# Tracing substitutions in a nanobody against a bacterial ABM domain

The target was a bacterial ABM domain-containing protein, and the binder was a 124-residue nanobody (VHH). Everything said here about structures and binding comes from computational prediction rather than measurement.

Target sequence: MVTHLHVGFKIKNYEQWKQGYDASAKLRKASGEISFQVFRNVDDPNTVTVLSAQKSAEKVQAFLDSPDLKARMKAAGIIEMGRMLIMEQMDSGTH

Starting nanobody: QVQLVESGGGLVQAGGSLRLSCAASRRYVILLNMAWFRQAPGKEREFVAKIGIYLGDTTYGDSVKGRFTISRDKGKNTVYLQMDSLKPEDTAVYYCAARNQWSRGNGAEEFDYWGQGTQVTVSS

The predicted pose of the binder on its target:
């Protein structure tokens, strides 16, 4: 079952965070990530949200519990965690 | 659906030590903070300590700072409270609490999930 992950946080520096995020791409793919979108808050560009599609909720939970992820988040300059939500997509569309 | 289960409570002499554990089980809920509160008879629930699950950041209540240590298991949503240099005034029911969002607040109203509590009694 495809699951969606919402992760929000504050960071020290976007370029530092983005470099670490990009470097983790193979790990995320191996952990079941299908796709991702990265957003910066317009009014506070050091607040970042990531939305991603994931192959399963179980794999997402295991990934979020991994010591490797926790170490990478510290190294990427994350200073605050926002909401982390495992979600079901109910609708999508374009206009 | 989050279930918190405390263990490790009991009777101990003043000056002694005790270690509490709280195991979290959950389904499709990500916990960002876990905390300990305590309530002595006739008193309000008091913040003891909290820990951030991902960044490992800790906060302590003034009355326990330097004597209590909160920690977590790397691979599980289990937290511990090491209580050293215990005093009779530490006697209380100790509650594990958790929430699925980061917050700077330490009030009981800031926490969404609660355990049933474990009794700690410190004798003179």
């Amino acid at each position: 079952m495809v699951t969606h992950l919402h992760v929000g946080f504050k960071i020290k520096n976007y370029e530092q965070w983005k470099q670490g995020y990009d470097a983790s791409a193979k790990l995320r793919k191996a952990s079941g990530e299908i796709s991702f979108q990265v957003f910066r808050n317009v009014d506070d560009p050091n607040t970042v949200t990531v939305l991603s599609a994931q192959k399963s909720a179980e794999k997402v939970q295991a990934f979020l519990d991994s010591p490797d992820l926790k170490a990478r988040m510290k190294a990427a300059g994350i200073i605050e965690m926002g909401r982390m939500l495992i979600m079901e997509q109910m609708d999508s569309g374009t206009h | 659906q989050v279930q918190l289960v405390e263990s490790g409570g009991g009777l101990v002499q003043a000056g002694g030590s005790l270690r509490l554990s709280c195991a979290a089980s959950r389904r499709y809920v990500i916990l960002l903070n876990m905390a300990w509160f305590r309530q002595a008879p006739g008193k309000e629930r008091e913040f003891v300590a909290k820990i951030g699950i991902y960044l490992g950041d800790t906060t302590y209540g003034d009355s326990v700072k330097g004597r209590f240590t909160i920690s977590r298991d790397k691979g599980k949503n289990t937290v511990y409270l090491q209580m050293d240099s215990l005093k009779p005034e530490d006697t209380a029911v100790y509650y594990c609490a958790a929430r699925n969002q980061w917050s700077r607040g330490n009030g009981a109203e800031e926490f969404d999930y609660w355990g049933q509590g474990t009794q700690v009694t410190v004798s003179s």

Nanobody residues are numbered sequentially, without an antibody numbering scheme.

The starting design lay across helices and strands of the target. In CDR1, Arg26 formed a salt bridge with target Asp65, Tyr28 rested on target Ala57, and Ile30 and Leu32 met a hydrophobic patch around target Met84. In CDR2, Tyr54 and Leu55 covered neighboring nonpolar side chains. In CDR3, Gln101, Trp102 and Arg104 faced the target strand running from Glu80 to Arg83. Each candidate was built on the best design so far, the current lead, and compared with it.

## 1. I53F, Y54K and W102F

In CDR2, Ile53 grazed target Lys70, while Tyr54 hydrogen-bonded to the target's Leu64 backbone and packed against its Leu64, Lys70, Met73 and Met84. Trp102 lay on target Glu80 and Met81.

With these substitutions, predicted binding suffered, and no reliable pose emerged. A charged lysine probably suited Tyr54's greasy surroundings poorly, though its effect could not be separated from the others.

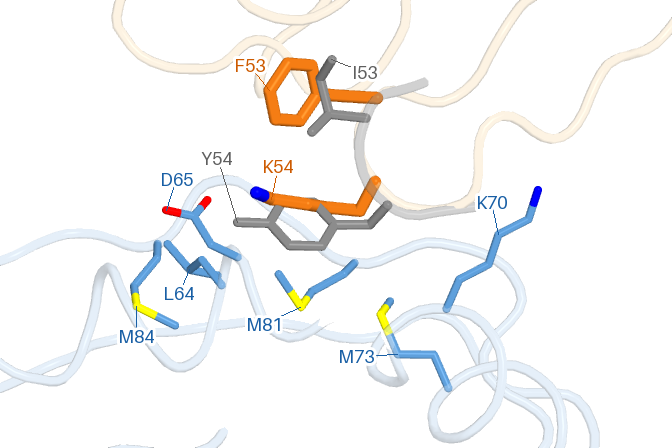
Y54K and I53F near target Leu64, Lys70, Met73 and Met84, with old side chains gray, new ones orange and target residues blue. The close-ups each come from a single predicted structure, whose polar contacts are dashed; the discussion ignores those that don't recur across predictions.

## 2. L55F

Leu55, in CDR2, touched target Ile78 and Met81. Binding under L55F was predicted to be roughly preserved.

The phenylalanine rested instead on target Met73 and Lys74, and the binder's Ile30 lost contact with target Leu85. Trading one hydrophobic contact for another apparently gained nothing, so leucine stayed.

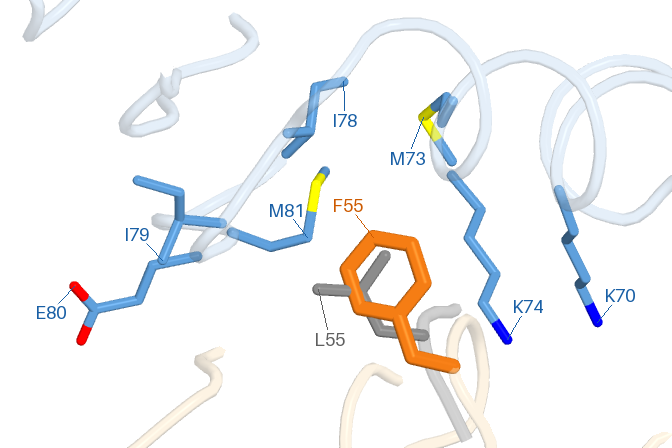
L55F among target Met73, Lys74, Ile78 and Met81.

## 3. Y28L

Tyr28, in CDR1, sat against Ala57 on a target helix. In a word, the prediction for Y28L was worse.

The candidate could not be placed with confidence. Leucine is also hydrophobic, so the ring's reach or its hydroxyl may have mattered.

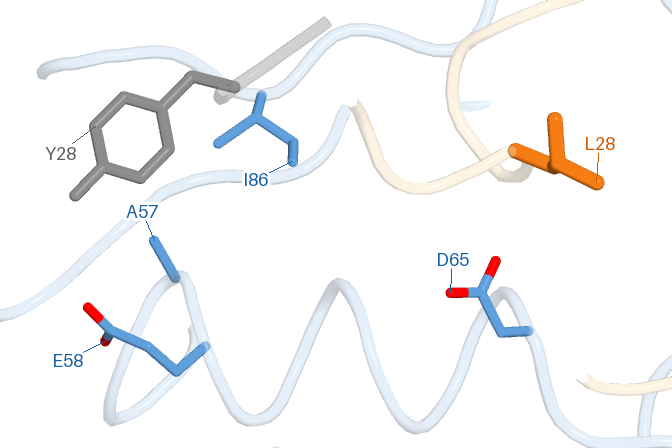
Y28L overlaid on the lead's pose, near target Ala57, Glu58 and Ile86.

## 4. W102P

Trp102 extended from CDR3 over target Glu80 and Met81. The model said W102P greatly strengthened the interface, and this candidate became the current lead.

Proline packed further along the strand, on target Gly82 and Arg83. The binder's Leu55 gained target Glu80, while Ile30 lost target Leu85. Glycine leaves a strand's backbone exposed, and a compact ring could plausibly nestle there while also stiffening CDR3.

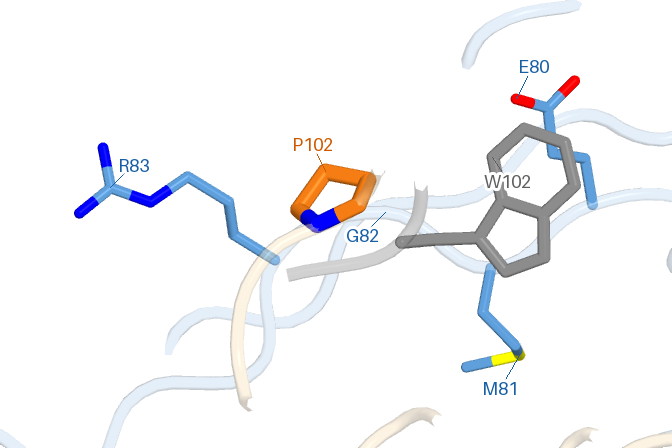
W102P beside target Glu80, Met81, Gly82 and Arg83.

## 5. I30P, Y54L and P102L

Ile30 contacted target Leu64, Met84 and Ile86. Tyr54 lay between the target's Leu64 and its nearby methionines, and Pro102 covered target Gly82 and Arg83.

With this trio present, the binder's hold was expected to loosen sharply. No dependable pose was found. Contacts in every CDR had been altered at once, so no single substitution could be blamed.

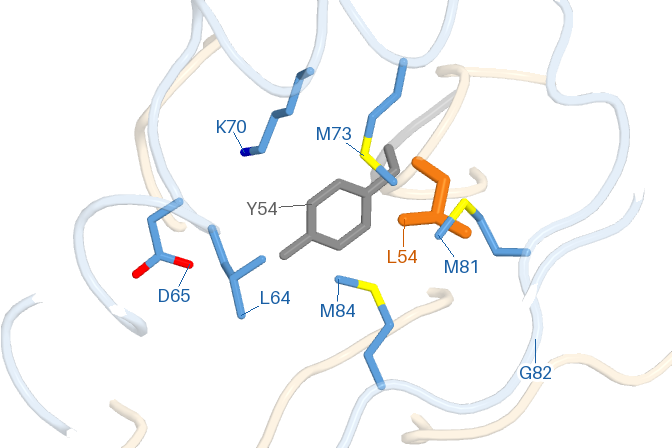
Y54L overlaid on the lead's pose, near target Leu64, Met73, Met81 and Met84.

## 6. Q101S, P102W, G107P and A108P

All these positions were in CDR3. Gln101 hydrogen-bonded to target Arg83, Pro102 lay on target Gly82 and Arg83, and Gly107 and Ala108 had no consistent contacts.

Predicted affinity after these substitutions was much reduced. Serine scarcely reached Arg83, tryptophan met target Lys10, Glu80 and Gly82, and the new prolines made no lasting contact. Framework Arg72 also came near the like-charged target Lys70. Undoing W102P probably accounted for some of the loss.

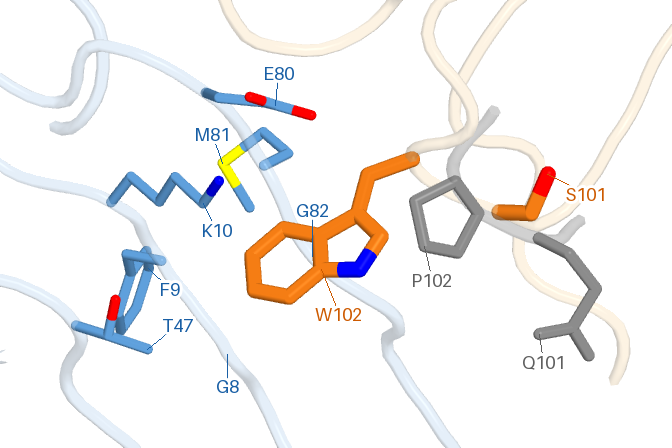
P102W and Q101S near target Lys10, Glu80, Met81 and Gly82.

## 7. Y28R, I30L and P102L

In the current lead, Tyr28 packed on target Ala57 and Glu58, hydrogen-bonding to Glu58 and, through its backbone, to target Gln61. Ile30 occupied the patch around target Met84, and Pro102 lay on target Gly82.

For this combination, modelled binding suffered badly, leaving no trustworthy pose. Arginine might have paired with Glu58, and leucine is an isomer of isoleucine, but such similarities and pairings do not guarantee a fit.

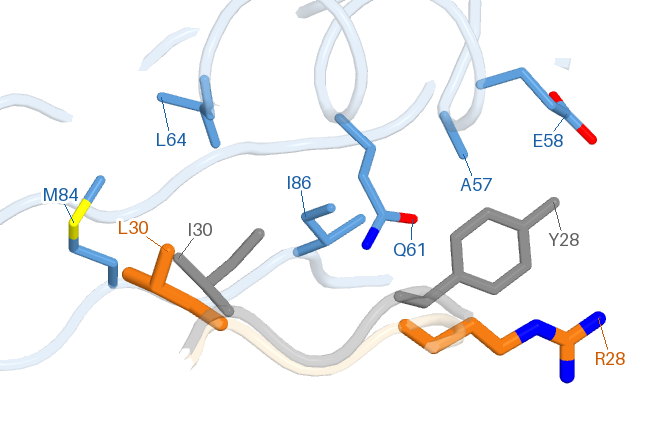
I30L and Y28R overlaid on the lead's pose, near target Glu58, Leu64, Met84 and Ile86.

## 8. R27P, Y28N, L32W and L55Y

Arg27 formed a salt bridge with target Glu58, which Tyr28 also bonded. Leu32 touched target Met84, and Leu55 ran along target Ile78 to Met81.

Binding under these substitutions was predicted to be severely impaired, and the pose became uncertain. Removing polar contacts while enlarging both leucines may have spoiled the fit in several places.

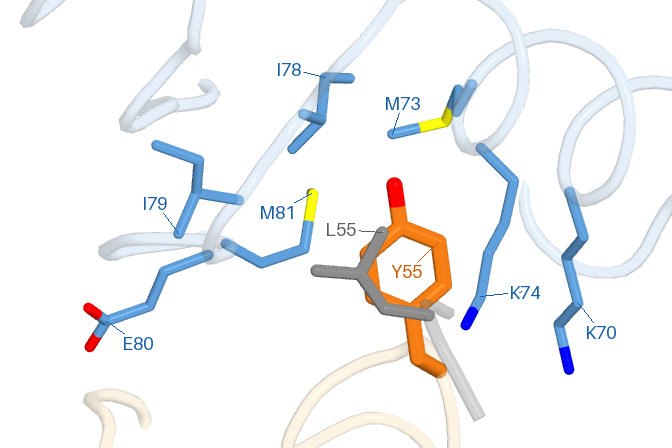
L55Y near target Met73, Lys74, Ile78 and Met81.

## 9. V29T, G52E and R104H

Val29, in CDR1, brushed target Gln61. Neither Gly52 in CDR2 nor Arg104 in CDR3 had a stable contact in the current lead.

The computed verdict was better, and all three substitutions were carried forward. Glu52 packed on target Met81, His104 hydrogen-bonded to target Glu80, and Thr29 made no steady contact. The binder's Arg27 gained a backbone hydrogen bond to target Gln61, Tyr28 reached target Ile86, and Leu55 reached target Met73.

These gains may have outweighed the loss of the Arg26 and Arg27 salt bridges and of Tyr28's packing on target Glu58. Exposed salt bridges often contribute little because water competes for the charges.

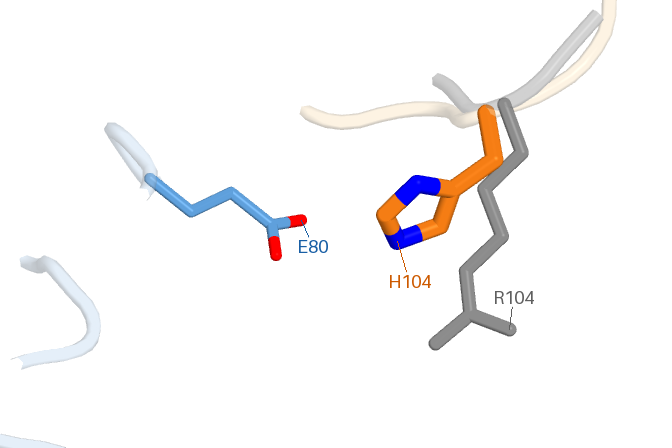
R104H beside target Glu80.

## 10. L32Q, Q101E, P102Y and H104R

Leu32 rested on target Met84. In CDR3, Gln101 packed on target Arg83, Pro102 on target Gly82 and Arg83, and His104 bonded to target Glu80.

The model indicated a much weaker interface. Yet Glu101 formed a salt bridge with Arg83, and Gln32 kept Met84 while hydrogen-bonding to the Gly82 backbone. The binder's Asn100 also bonded to the Met84 backbone. Meanwhile, Tyr102 shifted to target Glu80 and Met81, Arg104 found no steady partner, and Leu55 lost target Ile79. The new polar contacts perhaps could not compensate for losing the proline.

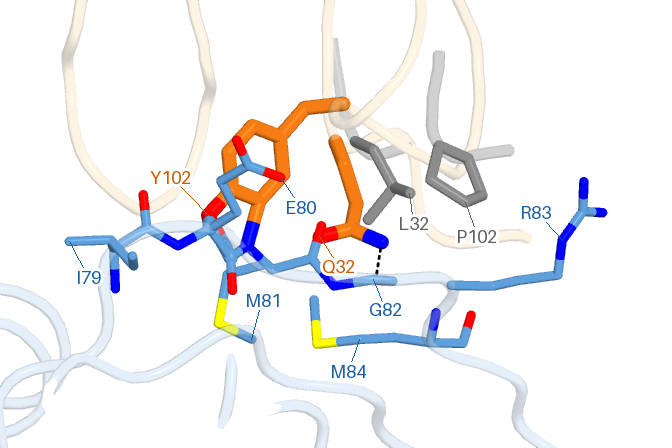
P102Y and L32Q along target Glu80 to Met84.

## 11. G56Y

Gly56, in CDR2, only skimmed target Lys70. With G56Y in place, the binder's hold was predicted to loosen.

Tyrosine packed on Lys70, the binder's Arg26 regained target Asp65, and Pro102 met target Glu80. However, Leu32 lost target Met84, Leu55 lost target Lys74, and Pro102 lost target Arg83. The bulky ring may have nudged the binder out of position, or the loop may have needed glycine's flexibility.

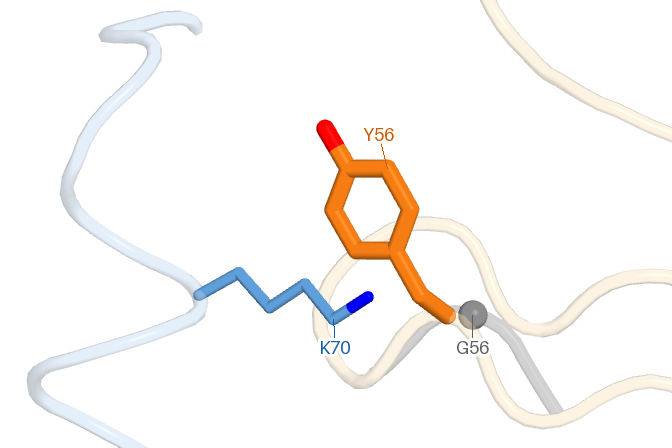
G56Y beside target Lys70.

## 12. N100T

Asn100, in CDR3, had no persistent target contact. Predicted affinity after N100T was essentially unchanged, and the lead was retained.

Threonine grazed target Arg83, while the binder's Leu32 lost target Met84 and His104 lost its bond to target Glu80. This peripheral position seemed to accept either small polar residue.

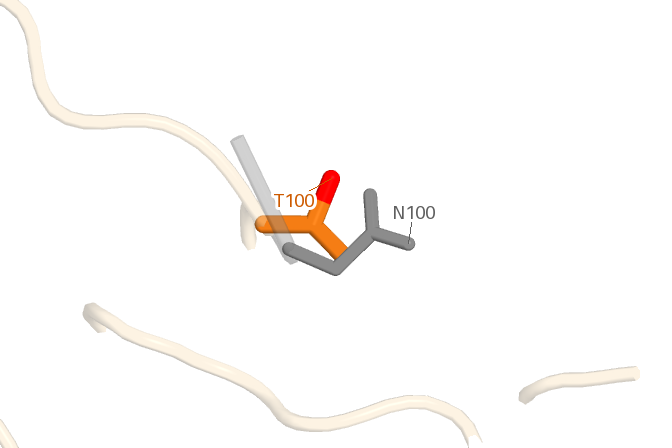
N100T, with no target residue close enough to be drawn.

## 13. L32I

Leu32 lay against target Met84. As for L32I, modelled binding was largely unaffected, and the lead stood.

Isoleucine made only light contact with target Met81, Gly82 and Met84, and the binder's Pro102 lost target Arg83. The position apparently tolerated different branching at the same size.

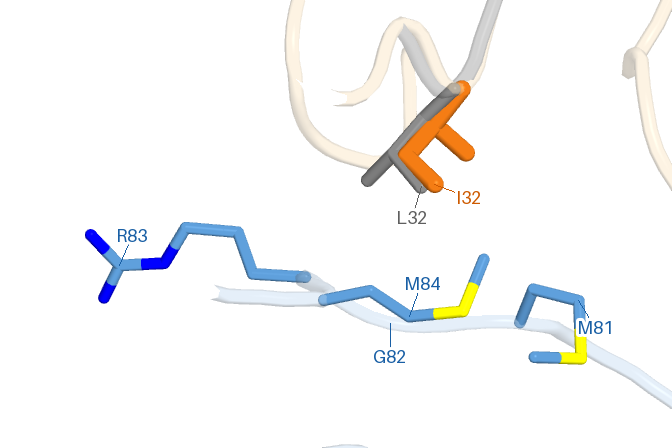
L32I near target Met81, Gly82 and Met84.

## 14. Q101P

Gln101 packed along target Arg83. Binding under Q101P was computed to be heavily impaired.

Proline hardly touched the arginine. It lacks glutamine's reach and amide group, and it restricts the backbone, any of which could explain the loss. The residue that had helped at position 102 did not suit its neighbor.

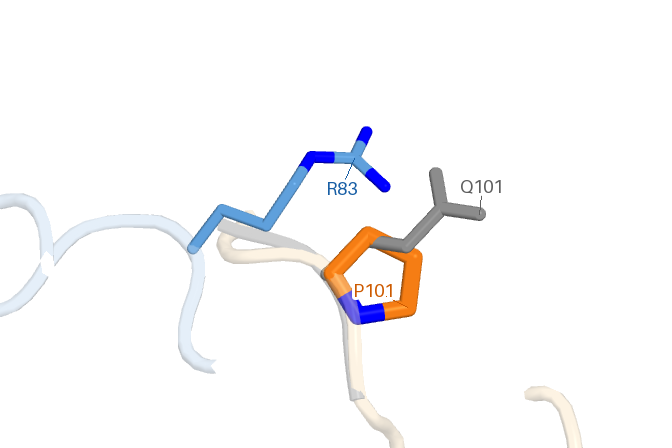
Q101P beside target Arg83.

## 15. Y28I, I30L, L55Y and G56Q

Tyr28 touched target Ala57, Gln61 and Ile86 and bonded to target Glu58, while Ile30 met target Leu64, Met84 and Ile86. Leu55 spanned target Met73, Lys74 and Ile78 to Met81, with a backbone hydrogen bond to Lys74. Gly56 lay near target Lys70.

In short, the prediction was far worse, with no credible pose. Replacing Tyr28 and Gly56 had each been unfavorable before, so the loss could not be pinned on I30L or L55Y.

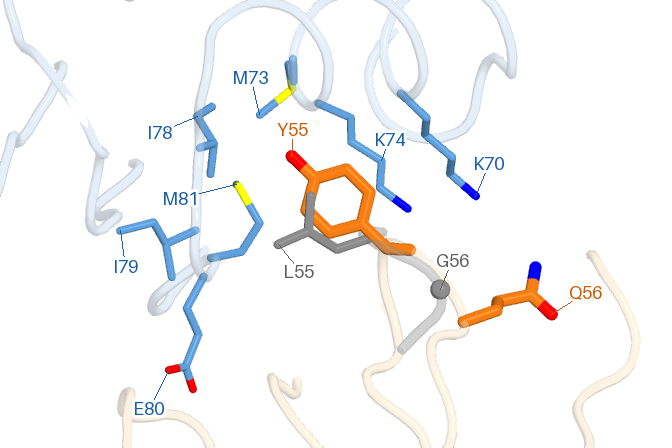
L55Y and G56Q near target Lys70, Met73, Lys74 and Met81.

## 16. L32I, N33D, N100T and G105D

Leu32 contacted target Met84. Asn33 in CDR1, and Asn100 and Gly105 in CDR3, had no regular target partners.

The model said these substitutions strengthened the interface, and the candidate became the current lead. Ile32 packed on Met84, Thr100 brushed target Arg83, and Pro102 lost that arginine. Neither aspartate made a steady contact, so the contacts did not explain the gain. Since L32I and N100T had each been neutral alone, the aspartates or the combination may have acted through charge or loop shape.

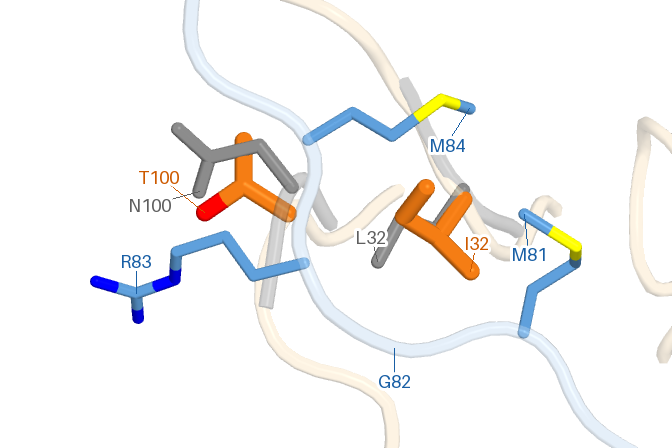
L32I and N100T near target Met81, Gly82, Arg83 and Met84.

## 17. Y28R, I32M and G56F

Tyr28 bridged target Ala57, Glu58, Gln61 and Ile86. Ile32 sat on target Met84, and Gly56 was just within reach of target Lys70.

Given these substitutions, the binder's hold was expected to slacken greatly. Met32 packed on target Met81 and Met84, and Phe56 on Lys70, but Arg28 kept only a glancing contact with Ile86. The binder's Arg27 and Leu55 lost their backbone hydrogen bonds, and Leu55 left target Ile78. Losing the ring at 28 and adding one at 56 probably both contributed.

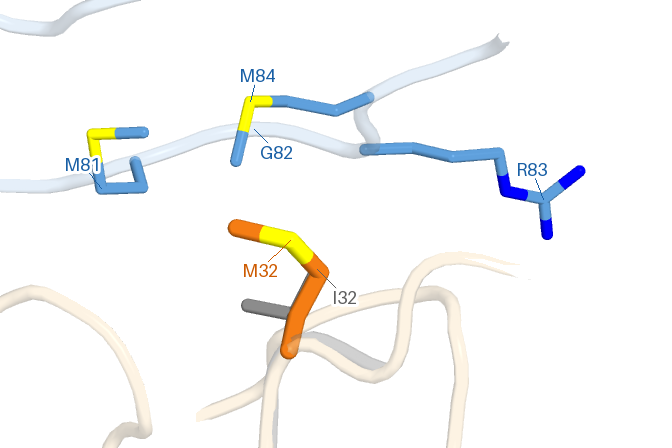
I32M near target Met81, Gly82 and Met84.

## 18. I30Y

Ile30 sat among target Leu64, Met84 and Ile86. Predicted affinity after I30Y was greatly reduced.

Tyrosine kept all those partners and added target Gln61, so the contacts alone did not account for the drop. A large ring with a polar tip may have fitted the hydrophobic patch less snugly.

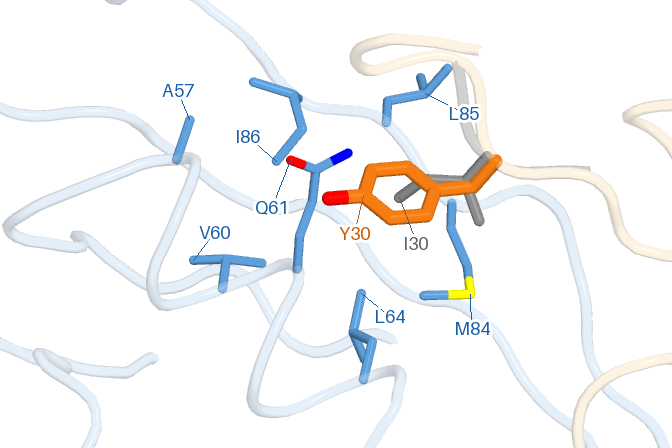
I30Y among target Gln61, Leu64, Met84 and Ile86.

## The resulting design and what the target favors

Candidate 16 was the best overall, with a confidently modelled interface and far better predicted binding than the start. It carried V29T, L32I, N33D, G52E, N100T, W102P, R104H and G105D.

Final nanobody: QVQLVESGGGLVQAGGSLRLSCAASRRYTILIDMAWFRQAPGKEREFVAKIEIYLGDTTYGDSVKGRFTISRDKGKNTVYLQMDSLKPEDTAVYYCAARTQPSHDNGAEEFDYWGQGTQVTVSS

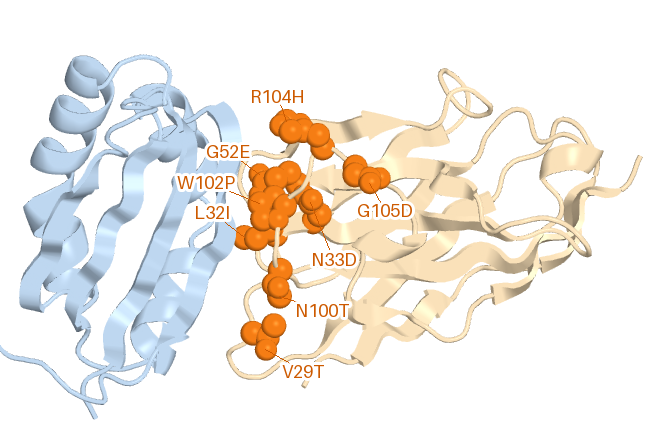
The whole final complex, with the target pale blue, the binder pale orange and side chains that differ from the start as orange spheres.

The predictions favored hydrophobic coverage of the target's Leu64, Met84 and Ile86, supplied by the binder's Ile30, Tyr54 and a leucine or isoleucine at 32. Tyr54 was only ever replaced alongside other residues, so its individual importance remained uncertain. Leu55 covered the target's Met73, Lys74 and Ile78 to Met81, with Glu52 also on Met81. Phenylalanine at 55 had been tolerated in the starting design.

At the edges, the predictions favored Tyr28, whose ring and hydroxyl suited the target helix at Ala57 and Glu58. In CDR3, they favored glutamine at 101 to reach target Arg83 and proline at 102 over target Gly82, the only substitution that helped on its own.

They disfavored tyrosine at 30, leucine at 28, proline at 101 and a bulky ring at 56, and every candidate that gave up Pro102 fared far worse. Extra salt bridges did not reliably help, and close-fitting side chains appeared to matter more.